# Fitting a nanobody to an Escherichia coli LysR regulator

This site asks a binder to cover nonpolar surface while satisfying the polar groups scattered through it. On this LysR family transcriptional regulator from Escherichia coli, helices, strands and a short loop place valine, leucine and tyrosine near charged side chains and backbone hydrogen-bonding groups. Every structure and binding outcome here is computed, not measured.

Target sequence: MMKIEPSILPSLAWFALIVRAGSFSIAASEMGITRAALSQNLKSLEERLNTKLIYRTTRNMSLTEEGQRLYEVLVSALGQIDDAL

Starting nanobody: EVQLVESGGGLVQPGGSLRLSCAASDYLSSFYQVGWYRQAPGKGREFVAAILSSGSTLYADSVKGRFTISRDNSKNTVYLQMNSLRAEDTAVYYCAALSRGSPGKFYWGQGTQVTVSS

Modelled complex:
């Protein structure tokens, strides 16, 4: 069984919301925080996981291979939690 | 380069229905997610609904129970059935897709206007 530190869970949820939104600006607006704060939270998650999840370009964002795998798992897991509540 | 073309917008009375279509220039199997987003006048763009490659669907709380997202893989098209429309649903509706690959990229359509007015 994988042991997950509870303190990482909010950052994982934020990552999933960024990907769902397709844009840092959209996600930040929906969450009621600045884009800078959201970007810093993502950077902190990536440092904690020692892996890159999202690349930002001047025109778009894209997901790394690791980001895609994590997103797929998170959507499934968060959906099961939503179903249970 | 993926192209997404929205259609089906228009003027409708409160309580009415519309069905939006998003035709993709690539097979739907090439995407992890296809979704609908909207931008009302003077507001930021917001998430509405998405369908994942697994078939799972996601909805914003504001549209749950009224909107249904679906897809037709043979037509490379994703649909948004909008029922019980309200004035606050008035917005430009955008289709966006997250491609598979390394890296996975987001593509956006040009939008279709939905106006709910009596």
């Amino acid at each position: 069984m994988m042991k997950i530190e509870p303190s990482i869970l909010p950052s994982l949820a934020w990552f999933a919301l960024i990907v769902r939104a397709g844009s840092f600006s959209i996600a930040a607006s929906e969450m009621g925080i600045t884009r800078a704060a959201l970007s810093q939270n993502l950077k902190s998650l990536e440092e904690r996981l020692n892996t890159k999840l999202i690349y930002r370009t001047t025109r778009n964002m894209s997901l790394t291979e690791e980001g895609q795998r994590l997103y797929e798992v998170l959507v499934s897991a968060l959906g099961q939690i939503d179903d249970a509540l | 380069e993926v192209q997404l073309v929205e259609s089906g917008g228009g003027l409708v009375q409160p309580g009415g229905s519309l069905r939006l279509s998003c035709a993709a220039s690539d097979y739907l199997s090439s995407f992890y997610q296809v979704g609908w987003y909207r931008q009302a006048p003077g507001k930021g763009r917001e998430f509405v609904a998405a369908i994942l490659s697994s078939g799972s669907t996601l909805y914003a709380d504001s549209v749950k129970g009224r909107f249904t997202i679906s897809r037709d893989n043979s037509k490379n098209t994703v649909y948004l059935q909008m029922n019980s429309l309200r004035a606050e649903d008035t917005a430009v509706y955008y289709c966006a897709a997250l491609s598979r690959g390394s890296p996975g990229k987001f593509y956006w359509g040009q939008g279709t206007q939905v106006t709910v007015s009596s």

Residues are numbered sequentially along each chain, not by an antibody scheme. All edits are in the binder, and each candidate is compared with the parent sequence, the best design up to that point.

## 1. F106L

Where is the F106L candidate predicted to land relative to the parent sequence?

Prediction: Below it. In CDR3, Phe106 packs against the target's Val19, Gly22 and Met61. Leucine keeps only the Gly22 packing, though its backbone hydrogen-bonds to that of Met61. Binder Tyr32 also loses its Gln68 hydrogen bond and Glu72 contact. The smaller side chain probably leaves this patch underfilled.

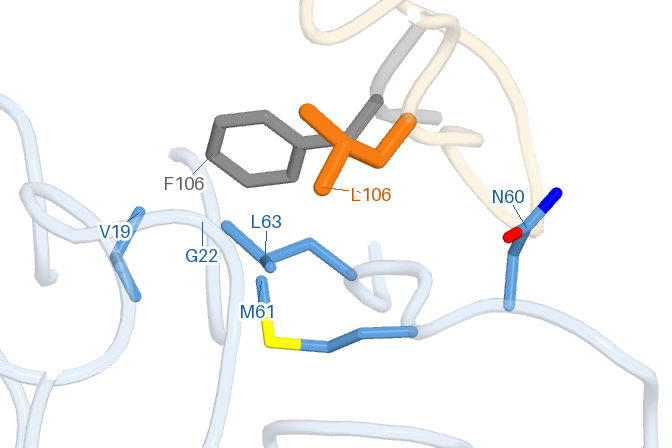
F106L near target Val19, Gly22 and Met61, with the old side chain gray, the new one orange and target residues blue. In every panel, a dashed line is a polar contact in that particular model; only those that persist from model to model count as bonds in the text.

## 2. L52M+S99L

Does L52M+S99L weaken or strengthen the binder's modelled grip?

Prediction: It strengthens it. In CDR2, Leu52 touches target Val75, while the longer, flexible methionine also reaches Tyr71. In CDR3, Ser99 has no steady contact, and leucine only grazes target Gln68. Binder Tyr32 loses its hydrogen bond to Gln68. Broader nonpolar packing may help, but neither edit can be credited alone. Both enter the parent sequence.

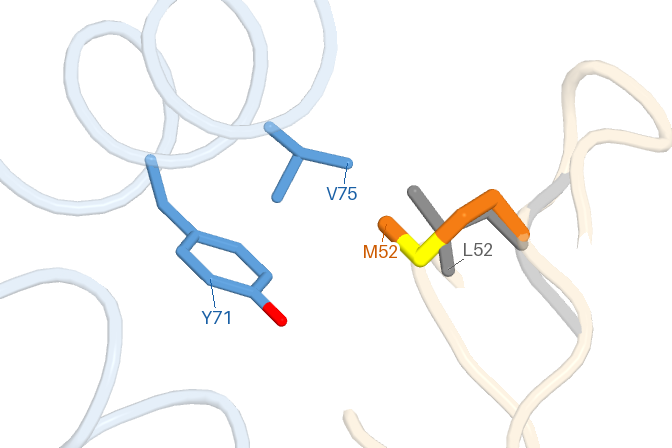
L52M beside target Tyr71 and Val75.

## 3. P103Y

Does the P103Y candidate lose or gain predicted affinity?

Prediction: It loses a great deal. Pro103 in CDR3 rests against target Tyr55 and Ser62; tyrosine retains only Tyr55. A new salt bridge between binder Lys64 and target Asp82 does not compensate. Proline's compact, rigid ring may shape the loop to fit the target strand.

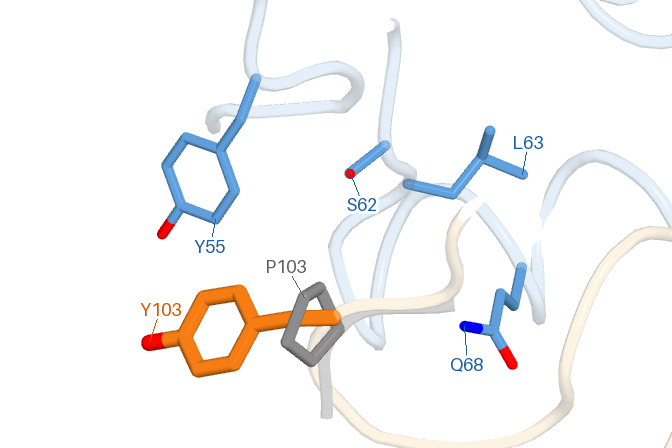
P103Y with target Tyr55, Ser62, Leu63 and Gln68.

## 4. L98P

Which way does computed affinity move with L98P?

Prediction: Sharply downward. Leu98 in CDR3 packs against target Leu63 and Tyr71, whereas proline makes no lasting contact. Binder Tyr32 and Gln33 pick up packing on Leu63 and Tyr71, respectively, without rescuing the design. Proline probably lacks the reach, and may distort the start of the loop.

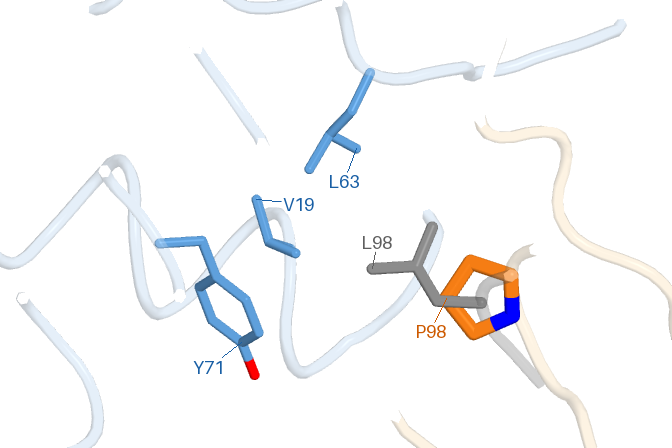
L98P near target Val19, Leu63 and Tyr71.

## 5. L98F+F106K

Does L98F+F106K reduce the binder's predicted affinity?

Prediction: Yes, it does. Phe98 trades target Leu63 and Tyr71 for Gly22. Lys106 touches Gly22 and hydrogen-bonds to its backbone, but gives up Val19 and Met61. Despite added packing by binder Tyr32, Gln33 and Met52, the backbone hydrogen bond from binder Gly104 to target Leu63 disappears, along with the Pro103 contact on target Ser62. CDR3 seems to sit less well against the strand, and either edit could be responsible.

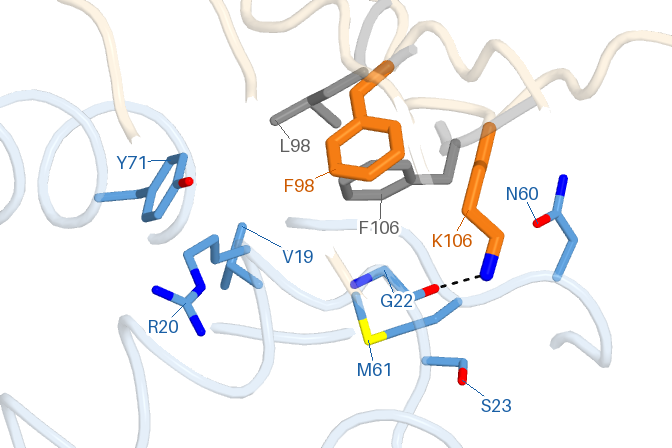
L98F+F106K with target Val19, Gly22, Met61 and Tyr71.

## 6. L98W

Where does L98W place the candidate in the predictions, relative to the parent sequence?

Prediction: Above it. Leucine touches target Leu63 and Tyr71. Tryptophan gives up Tyr71 but spans Val19, Gly22, Met61, Ser62 and Leu63, and hydrogen-bonds to the Val19 backbone. An indole suits such a patch, pairing a broad nonpolar face with an NH donor. It appears to take over from binder Phe106, which loses Val19 and Met61, and Trp108, which loses Gly22. L98W is carried forward.

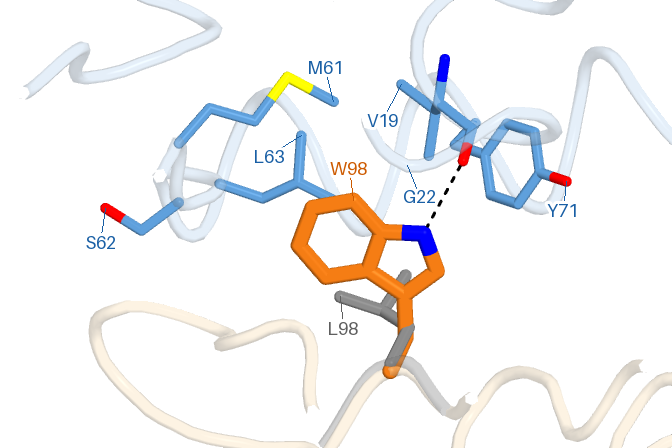
L98W among target Val19, Gly22, Met61, Ser62 and Leu63.

## 7. S102N

Is the modelled grip weaker or stronger with S102N?

Prediction: Neither; it is essentially unchanged. Ser102 in CDR3 touches target Glu65 and hydrogen-bonds to it. Asparagine keeps the contact without the bond, which suggests that the bond adds little. Serine stays.

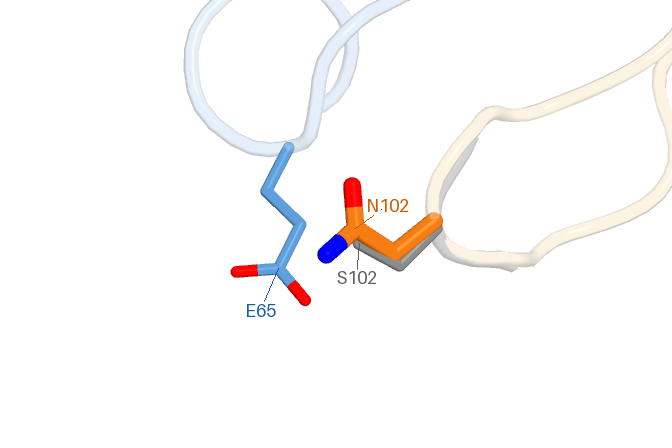
S102N beside target Glu65.

## 8. Q33V

Is the Q33V candidate expected to lose or gain affinity?

Prediction: It loses heavily. Gln33 in CDR1 hydrogen-bonds to target Tyr71 and the backbone of Arg20, linking two helices. Valine's short hydrocarbon side chain can make neither bond. The candidate has no reliably predicted binding arrangement, so the lost bridge is a likely explanation only.

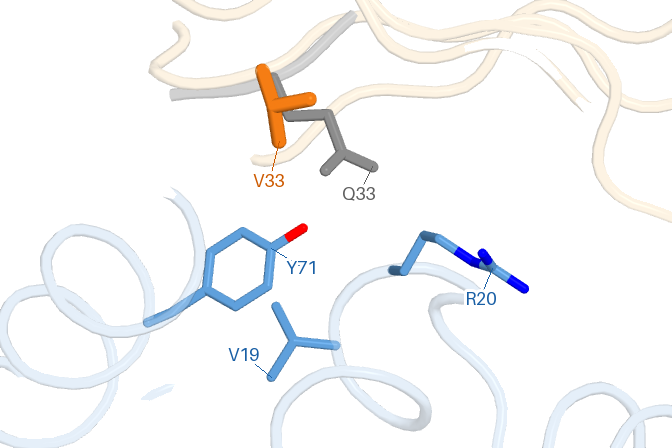
Q33V near target Val19, Arg20 and Tyr71.

## 9. G101Q

In which direction does G101Q move the predicted affinity?

Prediction: Nowhere; it stays about level. Gly101 in CDR3 hydrogen-bonds through its backbone to target Gln68. Glutamine merely brushes that residue, and binder Ser102 loses its bond to Glu65. These bonds may be exposed enough for water to replace them cheaply. Glycine is retained.

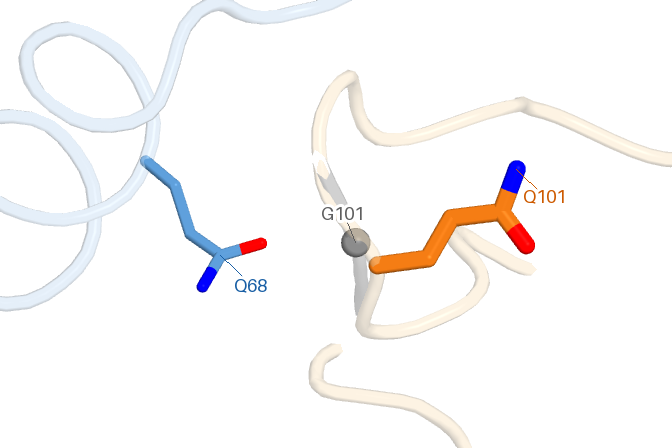
G101Q beside target Gln68.

## 10. G104F+F106H

Does G104F+F106H lower the computed affinity?

Prediction: Yes, greatly. In the parent sequence, Gly104 in CDR3 forms a backbone-to-backbone hydrogen bond with target Leu63, and Phe106 touches Gly22. The candidate cannot be placed on the target with confidence. A phenyl ring may not fit where the backbones approach so closely, although the more polar His106 could also contribute.

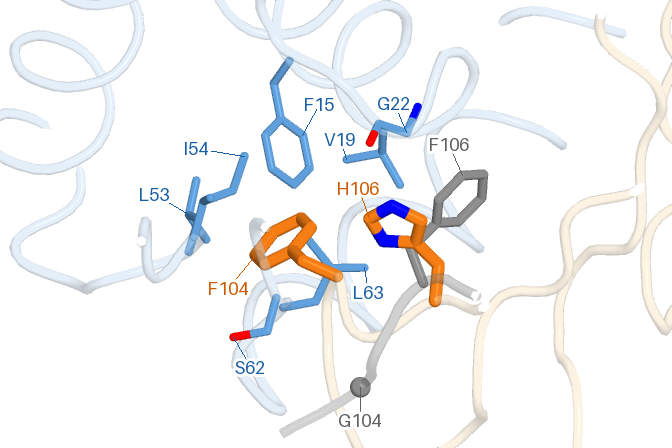
G104F+F106H laid onto the earlier design's pose, near target Val19, Gly22, Ser62 and Leu63.

## 11. G104S+F106V

Where is G104S+F106V expected to land against the parent sequence?

Prediction: Far below it. Ser104 keeps the backbone bond to target Leu63, adds hydrogen bonds to Ser62 and Leu63, and touches Gln68. Val106 gives up Gly22 and hardly reaches Met61. Meanwhile, binder Trp98 loses Met61 and Ser62, and Gln33 loses its bond to the Arg20 backbone. The new bonds seem to come at the expense of more valuable interactions, though the two edits cannot be separated.

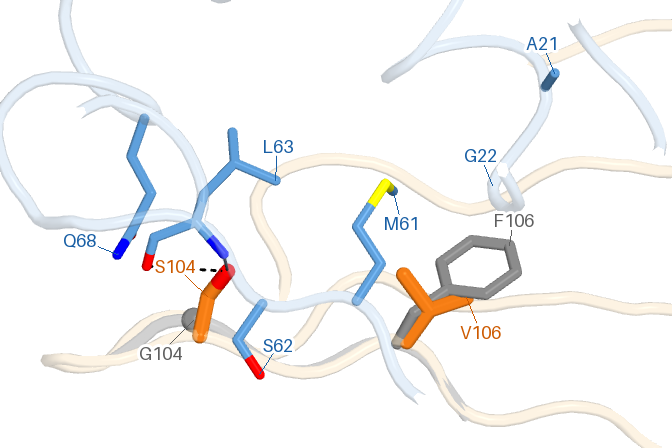
G104S+F106V with target Gly22, Met61, Ser62, Leu63 and Gln68.

## 12. S102T

Does S102T loosen or tighten the predicted hold on the target?

Prediction: Neither, to any clear degree. Threonine still touches target Glu65 but, despite its hydroxyl, lacks serine's hydrogen bond. As with asparagine, a small polar substitute seems adequate. The parent sequence keeps serine.

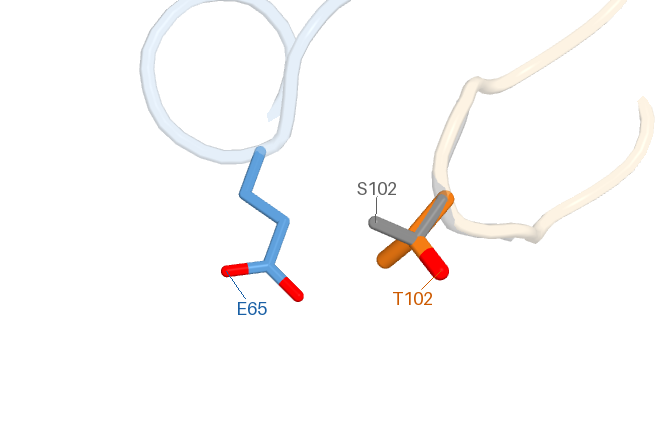
S102T beside target Glu65.

## 13. M52L+G104T

Does the M52L+G104T candidate lose or gain computed affinity?

Prediction: It suffers a large loss. Met52 covers target Tyr71 and Val75, and Gly104 pairs with the Leu63 backbone; with both replaced, no dependable binding arrangement emerges. Leucine occupies position 52 in the starting design, so suspicion falls more on threonine, whose branched side chain may crowd the strand. This pair of edits does not prove it.

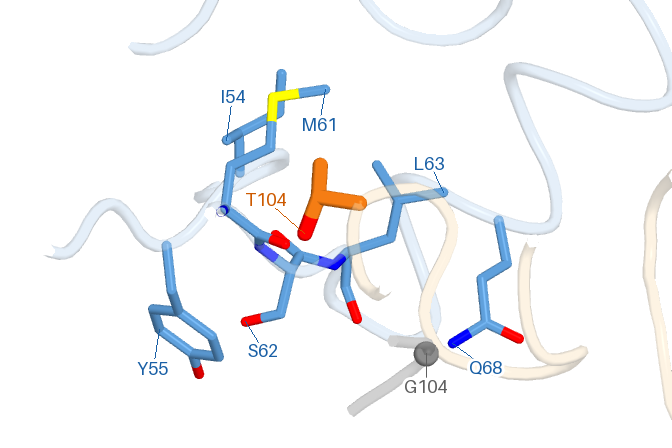
G104T laid onto the earlier design's pose, near target Tyr55, Ser62, Leu63 and Gln68.

## 14. Y32L

Which way does the modelled affinity go with Y32L?

Prediction: Upward. In the parent sequence, Tyr32 in CDR1 touches only target Gln68. Leucine packs against Gln68, Tyr71 and Glu72 along one helix. The smaller aliphatic side chain probably nestles better between the Tyr71 ring and the methylene groups of its polar neighbors. Y32L joins the parent sequence.

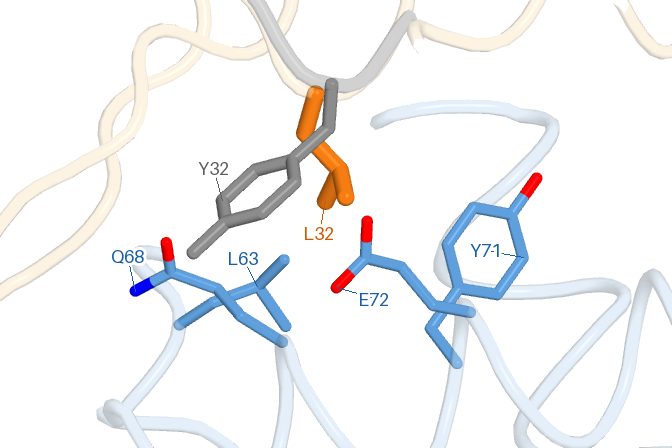
Y32L with target Leu63, Gln68, Tyr71 and Glu72.

## 15. R100K

Is R100K predicted to reduce affinity?

Prediction: No, it leaves it much as it is. Arg100 in CDR3 forms a salt bridge with target Glu72. Lysine keeps the positive charge but loses the bridge, making only glancing contact with Gln68. This particular ion pair therefore seems dispensable, and charge itself remains untested. Arginine stays.

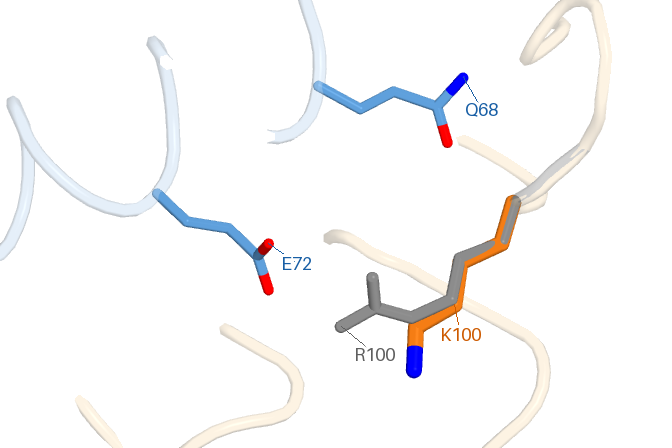
R100K near target Gln68 and Glu72.

## 16. F106L

Where does F106L land in the predictions relative to the present parent sequence?

Prediction: On par. Phenylalanine and leucine both touch target Gly22, though with leucine, binder Trp98 loses Gly22 and Trp108 loses Ile26. The same edit is unfavorable in candidate 1, where Phe106 also covers Val19 and Met61. Trp98 now covers those residues, which plausibly makes the ring at 106 less necessary. Phenylalanine is kept.

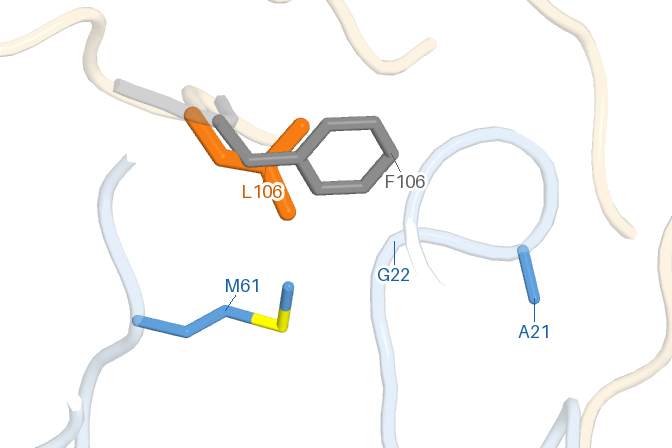
F106L near target Ala21, Gly22 and Met61.

## 17. L32I

Does L32I weaken or strengthen the computed grip?

Prediction: Neither; the grip is about the same. Isoleucine packs against target Gln68, Tyr71 and Glu72 just as leucine does, and binder Ser53 gains a hydrogen bond to Glu72. Size and nonpolar character appear to matter more here than branching. Leucine remains.

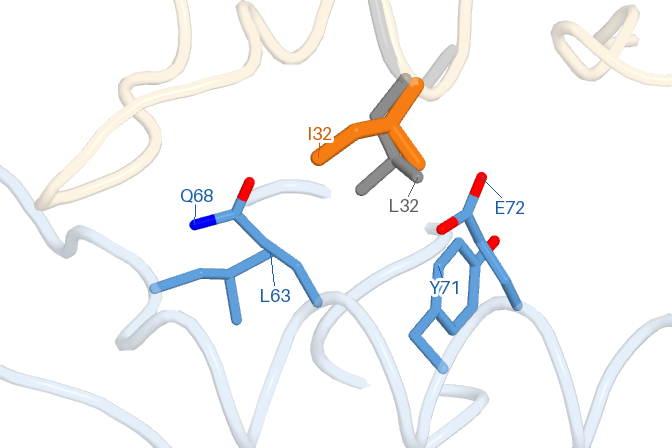
L32I with target Gln68, Tyr71 and Glu72.

## 18. W98F

Does predicted affinity fall or rise with W98F?

Prediction: It falls. Phenylalanine keeps target Val19 and Leu63 and adds Gln68, but loses Gly22, Met61, Ser62 and the hydrogen bond to the Val19 backbone. Binder Leu32 loses Gln68, and Gln33 its Arg20 bond. New contacts from binder Glu46, Pro103 and Phe106 do not compensate. Aromaticity alone seems insufficient; tryptophan's size and NH donor may both count.

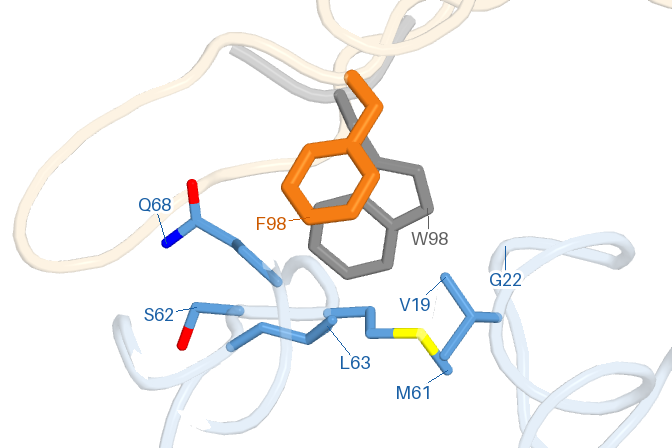
W98F among target Val19, Gly22, Met61, Ser62, Leu63 and Gln68.

## The resulting design

The best design overall is candidate 14, carrying Y32L+L52M+L98W+S99L. It is predicted to bind far better than the starting nanobody, with a confidently modelled interface.

Final sequence: EVQLVESGGGLVQPGGSLRLSCAASDYLSSFLQVGWYRQAPGKGREFVAAIMSSGSTLYADSVKGRFTISRDNSKNTVYLQMNSLRAEDTAVYYCAAWLRGSPGKFYWGQGTQVTVSS

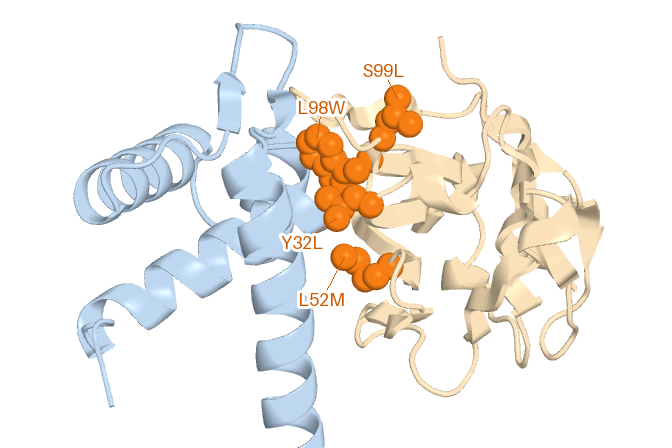
The whole final complex, with the target pale blue, the binder pale orange and the side chains that differ from the start as orange spheres.

## What this target wants from a binder

The predictions favor tryptophan at binder position 98, covering the target patch of Val19, Gly22 and Met61 through Leu63 while bonding to the Val19 backbone. With it in place, position 106 accepts phenylalanine or leucine. They also favor Gln33 as a polar bridge between the target's Arg20 backbone and Tyr71, and leucine or isoleucine at 32 against target Gln68, Tyr71 and Glu72. Met52 extends the nonpolar packing across Tyr71 and Val75, although its benefit is seen only together with Leu99.

Along the target strand, the predictions favor keeping Pro103 and Gly104, with the caveat that every replacement of Gly104 comes with another edit. Framework residues Tyr37, Arg45, Phe47 and Trp108, none of them varied, complete the interface around target Arg20, Ala21, Ile26 and Glu30. Binder positions 100 to 102 tolerate the polar substitutions tried, without gain.

The models argue against proline or phenylalanine at 98, valine at 33, tyrosine at 103 and added bulk at 104, and against extra hydrogen bonds that come at the cost of the Trp98 packing or the Gln33 bridge.